# Side-chain replacements in a minibinder against a Nocardia CdiI protein

The starting design is a 64-residue helical minibinder set against a CdiI immunity protein domain-containing protein from Nocardia. All structures and binding effects described here are computed, and none has been measured in a laboratory.

Target sequence: MIYPRRGSAGRVARLANVARESWMQDWPIEVADPRRLGEFVELLNANKADWELSFWLLDLVLESAEGGLPERIEPLVDTLVAVWAATRAPGIAHRLEYWALPDACDPEEMFAVTPLVREVRRRIGHDT

Starting design: PISSRAFQQIQRLMKKNLSKEQFKRFRSMDKGELAGAFGEFVGAMPPEDARRYEYYFKEYQAEQ

Folding the sequences together gives this model.
Amino acid sequence: MIYPRRGSAGRVARLANVARESWMQDWPIEVADPRRLGEFVELLNANKADWELSFWLLDLVLESAEGGLPERIEPLVDTLVAVWAATRAPGIAHRLEYWALPDACDPEEMFAVTPLVREVRRRIGHDT
Amino acid sequence: PISSRAFQQIQRLMKKNLSKEQFKRFRSMDKGELAGAFGEFVGAMPPEDARRYEYYFKEYQAEQ
């Protein structure tokens, strides 16, 4: 299953205390906050065994990091590797692939987080 | 359903560069309205972001 059940987004929004409304199609983009990145990473770590919560928390984390990369990326790389190890869910692989842009060659088309996510995919063996 | 990558990049550029009020207006627009507002939104962005906006705008408009 690639996409989590419908109620999972609301559960994550409550856990993360973010202002998600049900009409927001791409709510992680709207509620992402680089200043709260550390908080969101901690939530992701605490919930990494639940692949449906991890699906949304991963996006919230990466959207927040896209708005302002942390000075040290290794803890975030380690967290995402651990999320894959704990879930092994197709939905998590799907989100990592989205951010990695494996077919993109032009740096201007990549996300700021793309190199970080490509490193995660190399460490878990998904980069081919 | 998850929006296309082109539209998601548009949303990120809008969130970065627009006031909350302008972003609320943007969110309510359909494809045609967004095309009609192109100059307004490009004008709200620094040159680097305006260039990226035009790139993803063209991709988004070509979808379907």
């Amino acid at each position: 299953m690639i996409y989590p059940r419908r109620g999972s987004a609301g559960r994550v929004a409550r856990l993360a205390n973010v202002a998600r409304e049900s009409w927001m199609q791409d709510w992680p983009i709207e509620v992402a906050d680089p200043r709260r990145l550390g908080e969101f990473v901690e939530l992701l770590n605490a919930n990494k065994a639940d692949w449906e919560l991890s699906f949304w928390l991963l996006d919230l984390v990466l959207e927040s990091a896209e708005g302002g990369l942390p000075e040290r990326i290794e803890p975030l790389v380690d967290t995402l590797v651990a999320v894959w190890a704990a879930t092994r869910a197709p939905g998590i692989a799907h989100r990592l692939e989205y951010w990695a842009l494996p077919d993109a060659c032009d740096p201007e088309e990549m996300f700021a987080v793309t190199p970080l996510v490509r490193e995660v995919r190399r460490r878990i063996g998904h980069d081919t | 359903p998850i929006s296309s990558r082109a539209f998601q990049q548009i949303q990120r550029l809008m969130k970065k560069n627009l006031s909350k009020e302008q972003f609320k207006r943007f969110r309510s627009m359909d494809k045609g309205e967004l095309a009609g507002a192109f100059g307004e939104f490009v004008g709200a962005m620094p040159p680097e972001d305006a260039r990226r906006y035009e790139y993803y705008f063209k991709e988004y408009q070509a979808e379907q």

The binder's N-terminal loop lies against target Y3, Q25 and D26. Along helix 1, Q8 and Q11 hydrogen-bond to target D26, R12 forms a salt bridge with target E63, and K15 bonds to the target backbone. Helix 2 meets target W23 and E30, while helix 4 reaches target E108 and E109.

Each variant is built on and compared with the template, the best design so far. Its replacements carry forward only if predicted binding improves.

## F23I + R51Y

F23I + R51Y greatly reduces predicted binding. In the template, binder F23 rests against target E30, and binder R51 pairs with target E108. The variant cannot be placed reliably on the target, so its contacts offer no explanation, and neither replacement can be singled out.

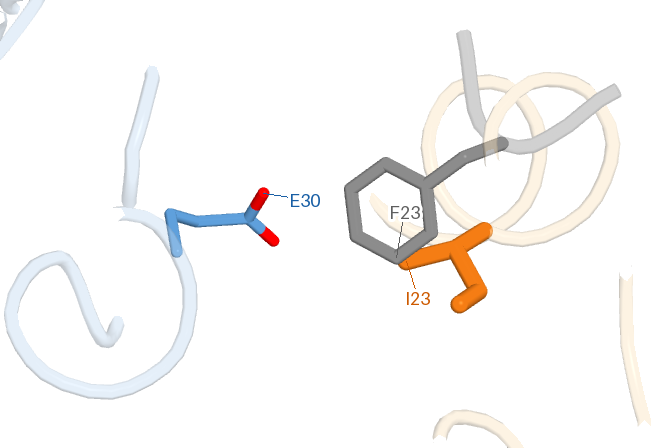
F23I beside target E30, with the old side chain in gray, the new one in orange and the target in blue. The close-ups each come from a single predicted structure, whose polar contacts are dashed; the description keeps to bonds found in a majority of the models.

## F23R + K24E

F23R + K24E is predicted to strengthen binding greatly, and this variant becomes the template. On helix 2, R23 lies against target W23 and forms a salt bridge with target E30, which binder R27 gives up. Binder E24 also touches W23, where lysine had no lasting contact, but sits near the like charge of target E21.

Arginine plausibly suits this site because its flat, charged end can serve both an aromatic ring and a carboxylate, although the gain belongs to the pair of replacements.

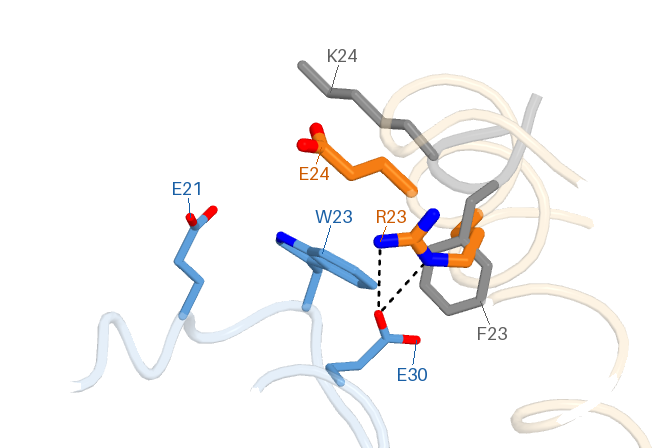
F23R + K24E with target E21, W23 and E30.

## I2W + R5K

Predicted binding is essentially unchanged by I2W + R5K. Tryptophan extends the binder loop's contact from target Y3 to F55 and W56. Lysine keeps target L101 but loses arginine's bonds to target E109, and binder S3 loses hydrogen bonds too. The added packing may offset these polar losses.

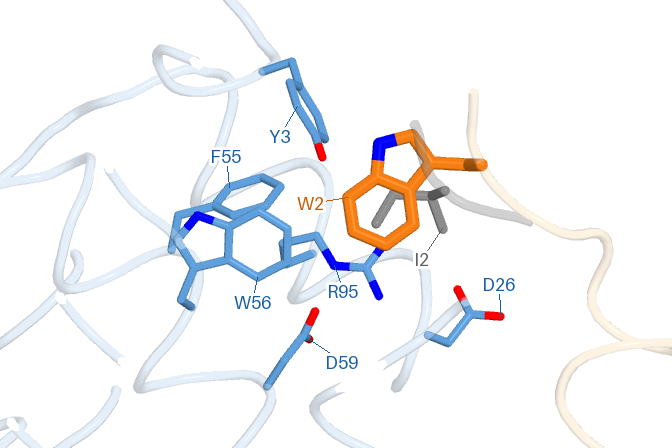
I2W among target Y3, F55, W56 and R95.

## F7G + R23L

With F7G + R23L, predicted binding is sharply reduced. Binder F7 had leaned on target Q25, and R23 on target W23 and E30, but neither new residue holds a contact. Binder R27 regains its salt bridge to E30, apparently without compensating. The loss may reflect the missing arginine, glycine's tendency to loosen a helix, or both.

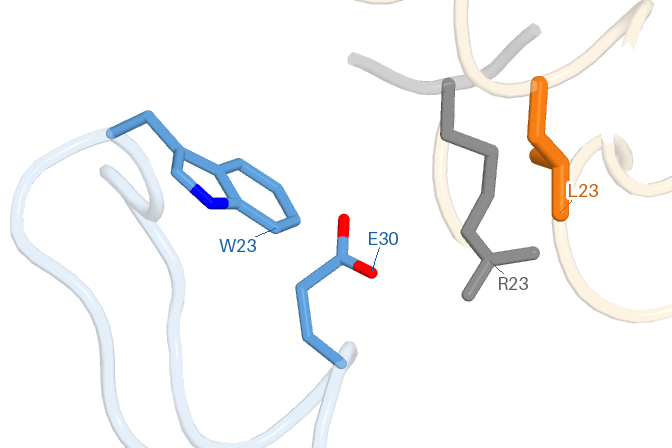
R23L beside target W23 and E30.

## F7Y + R12V + R51K

F7Y + R12V + R51K is predicted to weaken binding greatly. Valine still meets target I29 but loses arginine's contacts with target E63, Y98 and F111. Tyrosine only grazes target Q25 and D26, while lysine preserves the salt bridge to target E108. Shortening binder position 12 is a plausible cause, though it is not tested alone.

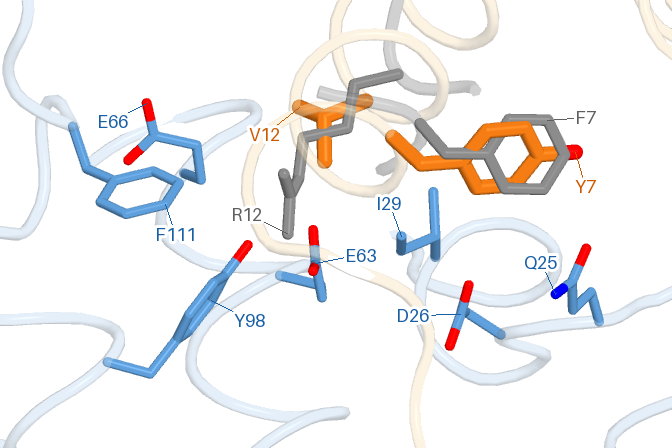
R12V and F7Y with target Q25, D26, I29, E63, Y98 and F111.

## K15H

K15H reduces predicted binding. The lysine on helix 1 hydrogen-bonds to the backbone of target I29, E30 and A32. Histidine touches I29 and E30 but bonds only to E30. A shorter, rigid ring probably cannot reach the cluster of carbonyls as lysine's ammonium group does.

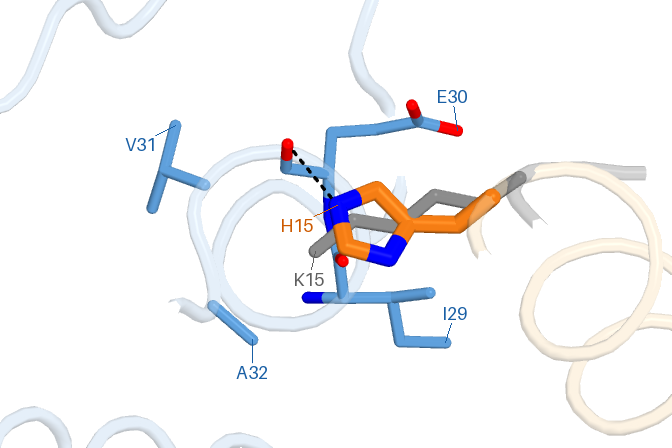
K15H against target I29, E30, V31 and A32.

## I2P

Predicted binding is improved by I2P, which carries forward. Isoleucine touches only target Y3, whereas proline also nestles against target F55 and R95. The broader fit, perhaps helped by a stiffer loop, seems to outweigh a lost hydrogen bond between binder S3 and target Q25.

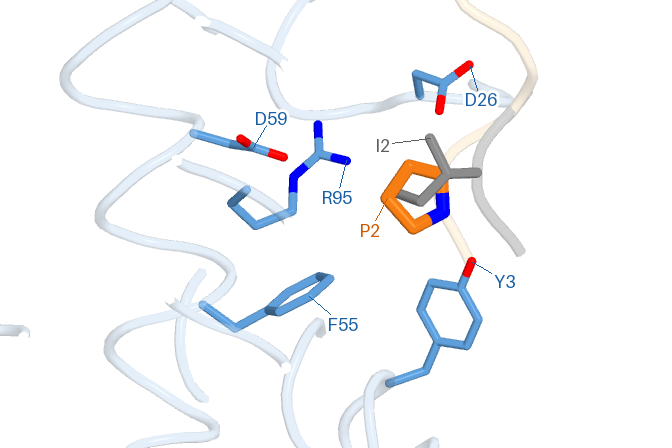
I2P among target Y3, F55 and R95.

## R12L + K15W + Y55R

R12L + K15W + Y55R causes a large reduction in predicted binding. It removes the side chains that link helix 1 to target E63, Y98 and the backbone around E30, along with the tyrosine bonded to target E109. No dependable binding arrangement emerges, so the new residues' contacts and separate effects are unknown.

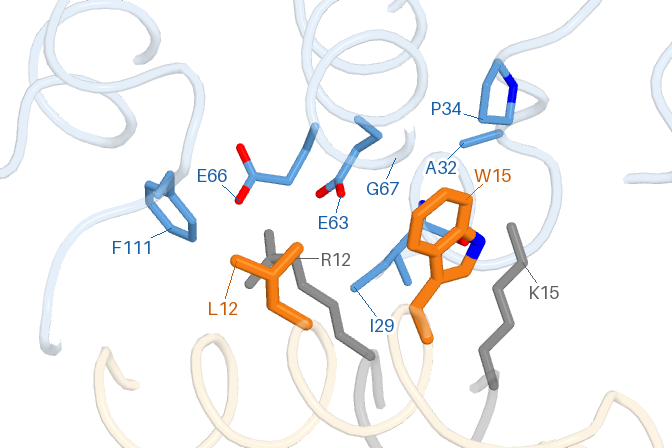
K15W and R12L with target I29, A32, E63 and F111.

## R27L

R27L leaves predicted binding about the same. Leucine loses arginine's hydrogen bonds to target W23 and Q25 but still lies against both. Those bonds therefore appear dispensable at this helix 2 position.

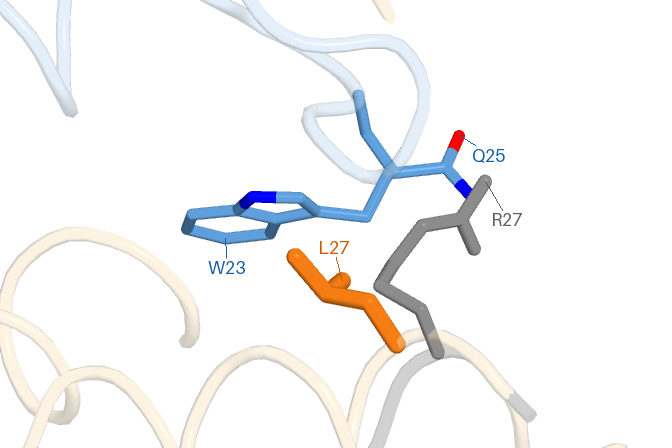
R27L beside target W23 and Q25.

## Q9D

Predicted binding is effectively unchanged with Q9D. The glutamine on helix 1 only brushes target E109 and F111, and aspartate brushes F111 alone, so there is probably little to lose. Binder Q8 also drops its hydrogen bond to target D26 without evident cost.

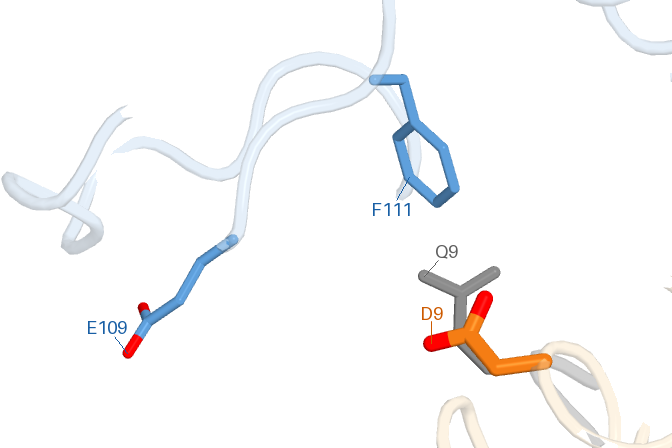
Q9D near target E109 and F111.

## R51A

R51A makes little difference to predicted binding. Alanine gives up the salt bridge from helix 4 to target E108 and finds no other partner. This ion pair may contribute little because water competes well for both charges.

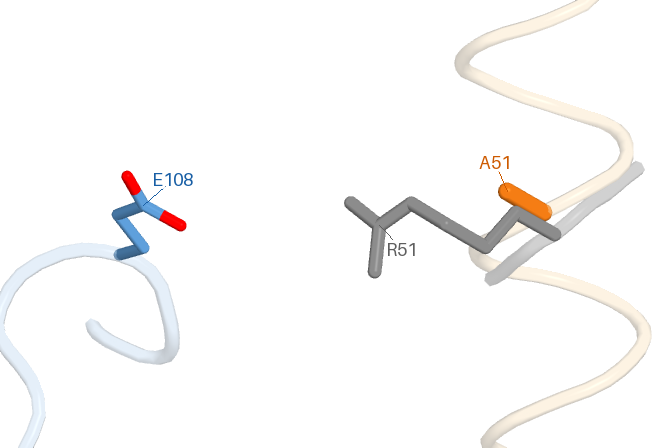
R51A with target E108.

## P2R + E24R

P2R + E24R is predicted to weaken binding. Binder R2 loses proline's fit against target Y3, F55 and R95 and brings a positive charge close to R95. Binder R24 keeps contact with target W23 and removes the like-charge pairing with target E21. The contacts thus point to position 2, though the variant does not isolate it.

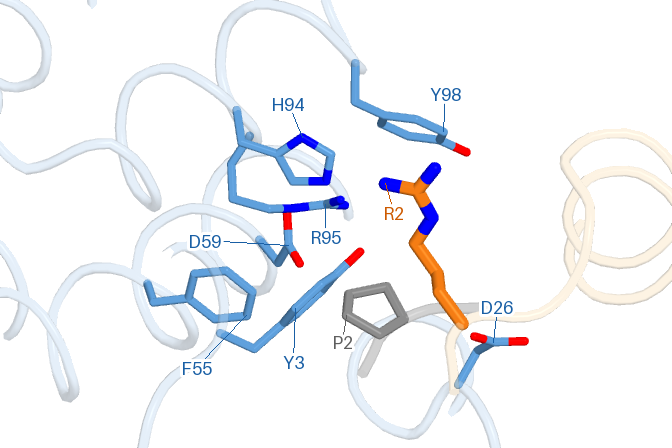
P2R among target Y3, F55 and R95.

## Q9R + E24M + R27Q

Q9R + E24M + R27Q improves predicted binding, and all three replacements join the template. Where glutamine made only glancing contact, R9 lies along target E109 and F111 and bonds to the E109 backbone. Methionine keeps target W23 without placing an acid near target E21. Binder Q27 stays against W23, bonds to the backbone of target Q25 and adds a hydrogen bond to target E30. Any of these could contribute.

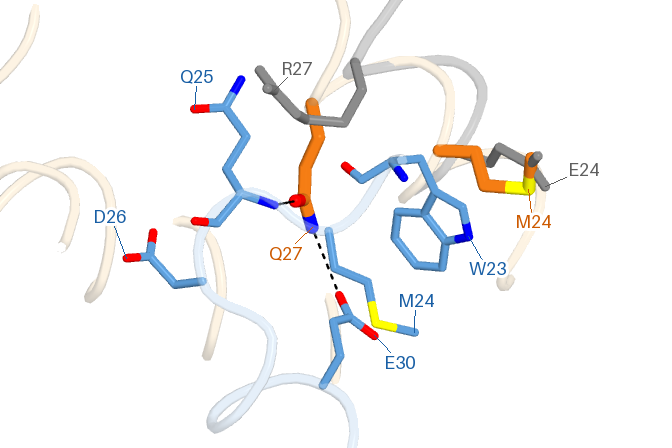
R27Q and E24M with target W23, Q25 and E30.

## M24E + Q27L + Y55K

With M24E + Q27L + Y55K, predicted binding is about unchanged. Both new helix 2 residues still touch target W23, but glutamate approaches target E21 and leucine loses the bonds to target Q25 and E30. Lysine turns tyrosine's faint contact with target E109 into a salt bridge. These effects may cancel, or each may be small.

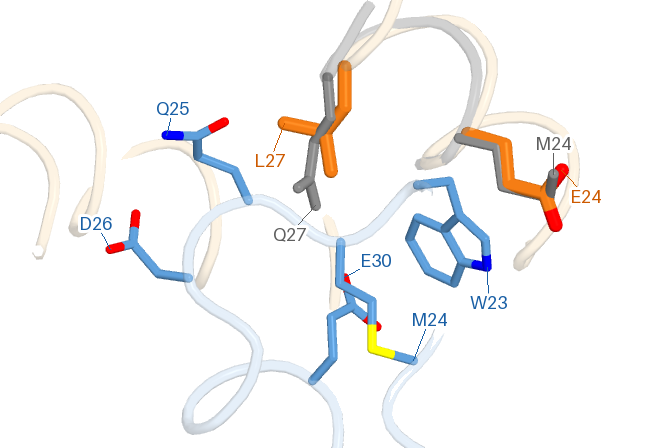
Q27L and M24E with target W23, Q25 and E30.

## M24E

M24E alone also leaves predicted binding essentially unchanged. Glutamate rests against target W23 as methionine does, suggesting that binder position 24 tolerates either and that methionine is not the main source of the earlier gain.

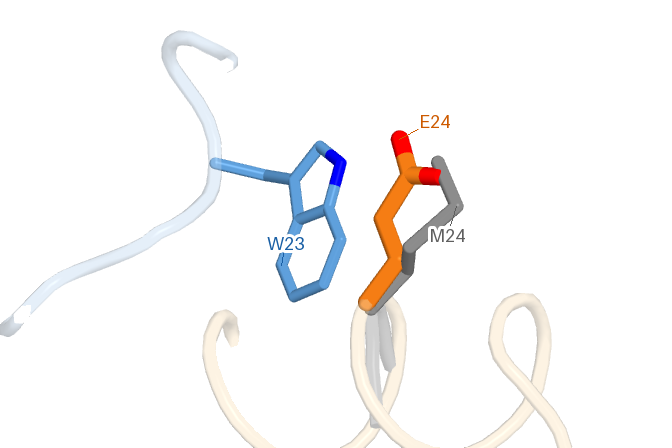
M24E beside target W23.

## F7Y + K15I + M24G

Predicted binding is reduced by F7Y + K15I + M24G. Tyrosine retains the contact with target Q25, while glycine scarcely reaches target W23. Isoleucine touches target I29 and E30 but cannot supply lysine's hydrogen bonds to the backbone. That loss echoes K15H, although the other replacements may share the cost.

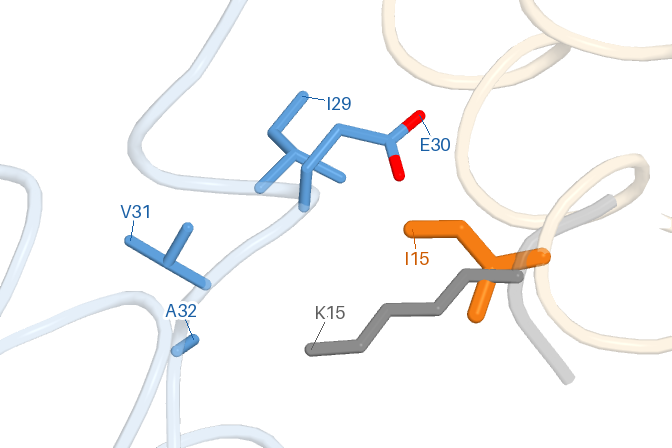
K15I against target I29, E30, V31 and A32.

## Q27L + Y55K

Q27L + Y55K has no clear effect on predicted binding. Leucine again keeps target W23 while shedding glutamine's hydrogen bonds, and lysine pairs with target E109. The tolerance at binder positions 24 and 27 hints that Q9R matters most in the earlier triple replacement, but the evidence is indirect.

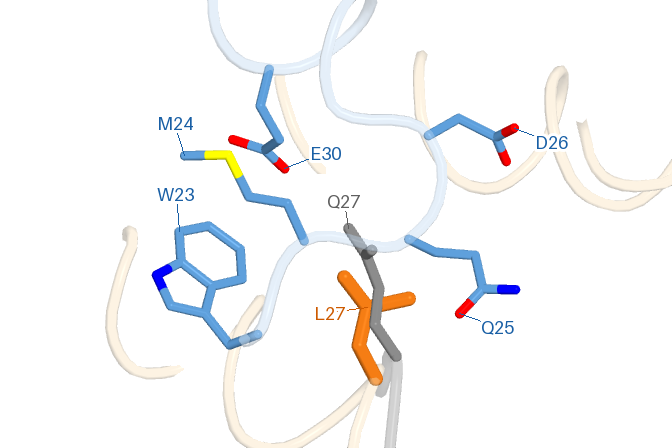
Q27L with target W23, Q25 and E30.

## Y55E

Predicted binding stays about level with Y55E. Tyrosine only skims target E109, and glutamate has no stable target partner. Since variants with either charge here fare alike, this helix 4 position seems peripheral.

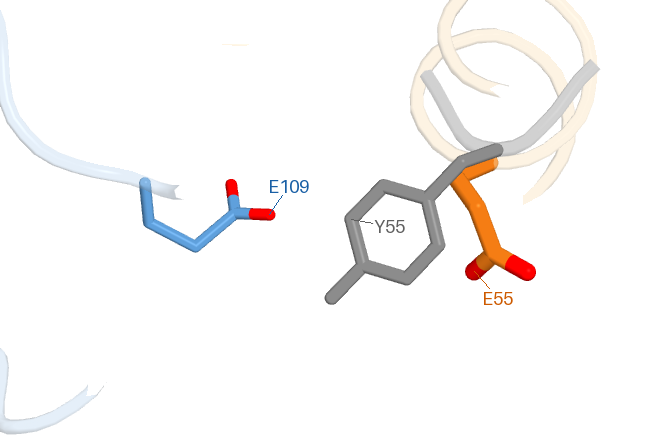
Y55E with target E109.

## R12W

R12W leaves predicted binding roughly unchanged. Tryptophan loses the salt bridge to target E63 and the hydrogen bond to target Y98, but keeps target I29 and reaches target E66. Its broad surface may substitute for those polar bonds, so a positive charge does not appear essential here.

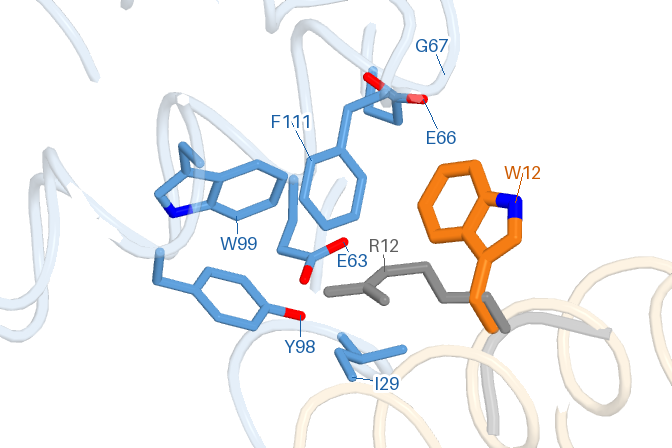
R12W among target I29, E63, E66 and Y98.

## The design with I2P + Q9R + F23R + K24M + R27Q

The best design in the series carries these five replacements. Its predicted binding is greatly improved over the start, and its interface is modelled with confidence.

Final design: PPSSRAFQRIQRLMKKNLSKEQRMRFQSMDKGELAGAFGEFVGAMPPEDARRYEYYFKEYQAEQ

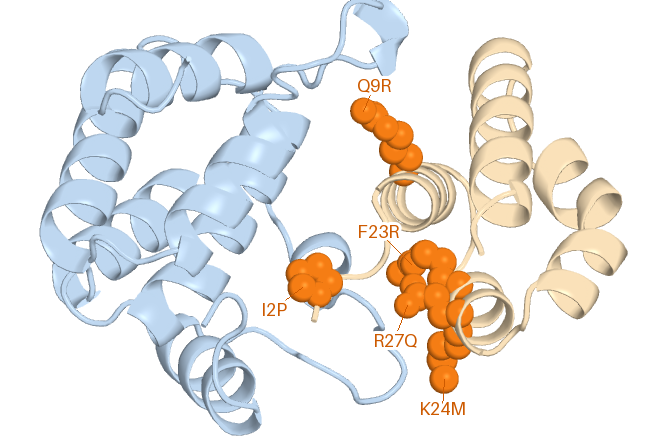
The final complex, with the target in pale blue, the binder in pale orange and side chains that differ from the start as orange spheres.

## What the target wants from a binder

The predictions favor an interface carried by the binder's N-terminal loop and first two helices. Single replacements give the clearest preferences: proline at position 2, against target Y3, F55 and R95, and lysine at 15, bonding to the target backbone around E30. Combined replacements support arginine at 23, against target W23 and E30, and more tentatively arginine at 9, along target E109 and F111. Position 12 appears to need a large side chain over target I29, with arginine and tryptophan both serving. Binder S3, Q8 and Q11 bond to target D26, but no variant replaces them.

Binder positions 24 and 27 accept several side chains that maintain contact with target W23, and salt bridges from positions 51 and 55 add little to predicted binding. The predictions disfavor histidine at 15. On the less direct evidence of combined replacements, they also disfavor arginine at 2, glycine at 7 or 24, valine or leucine at 12, hydrophobic residues at 15, and isoleucine or leucine at 23.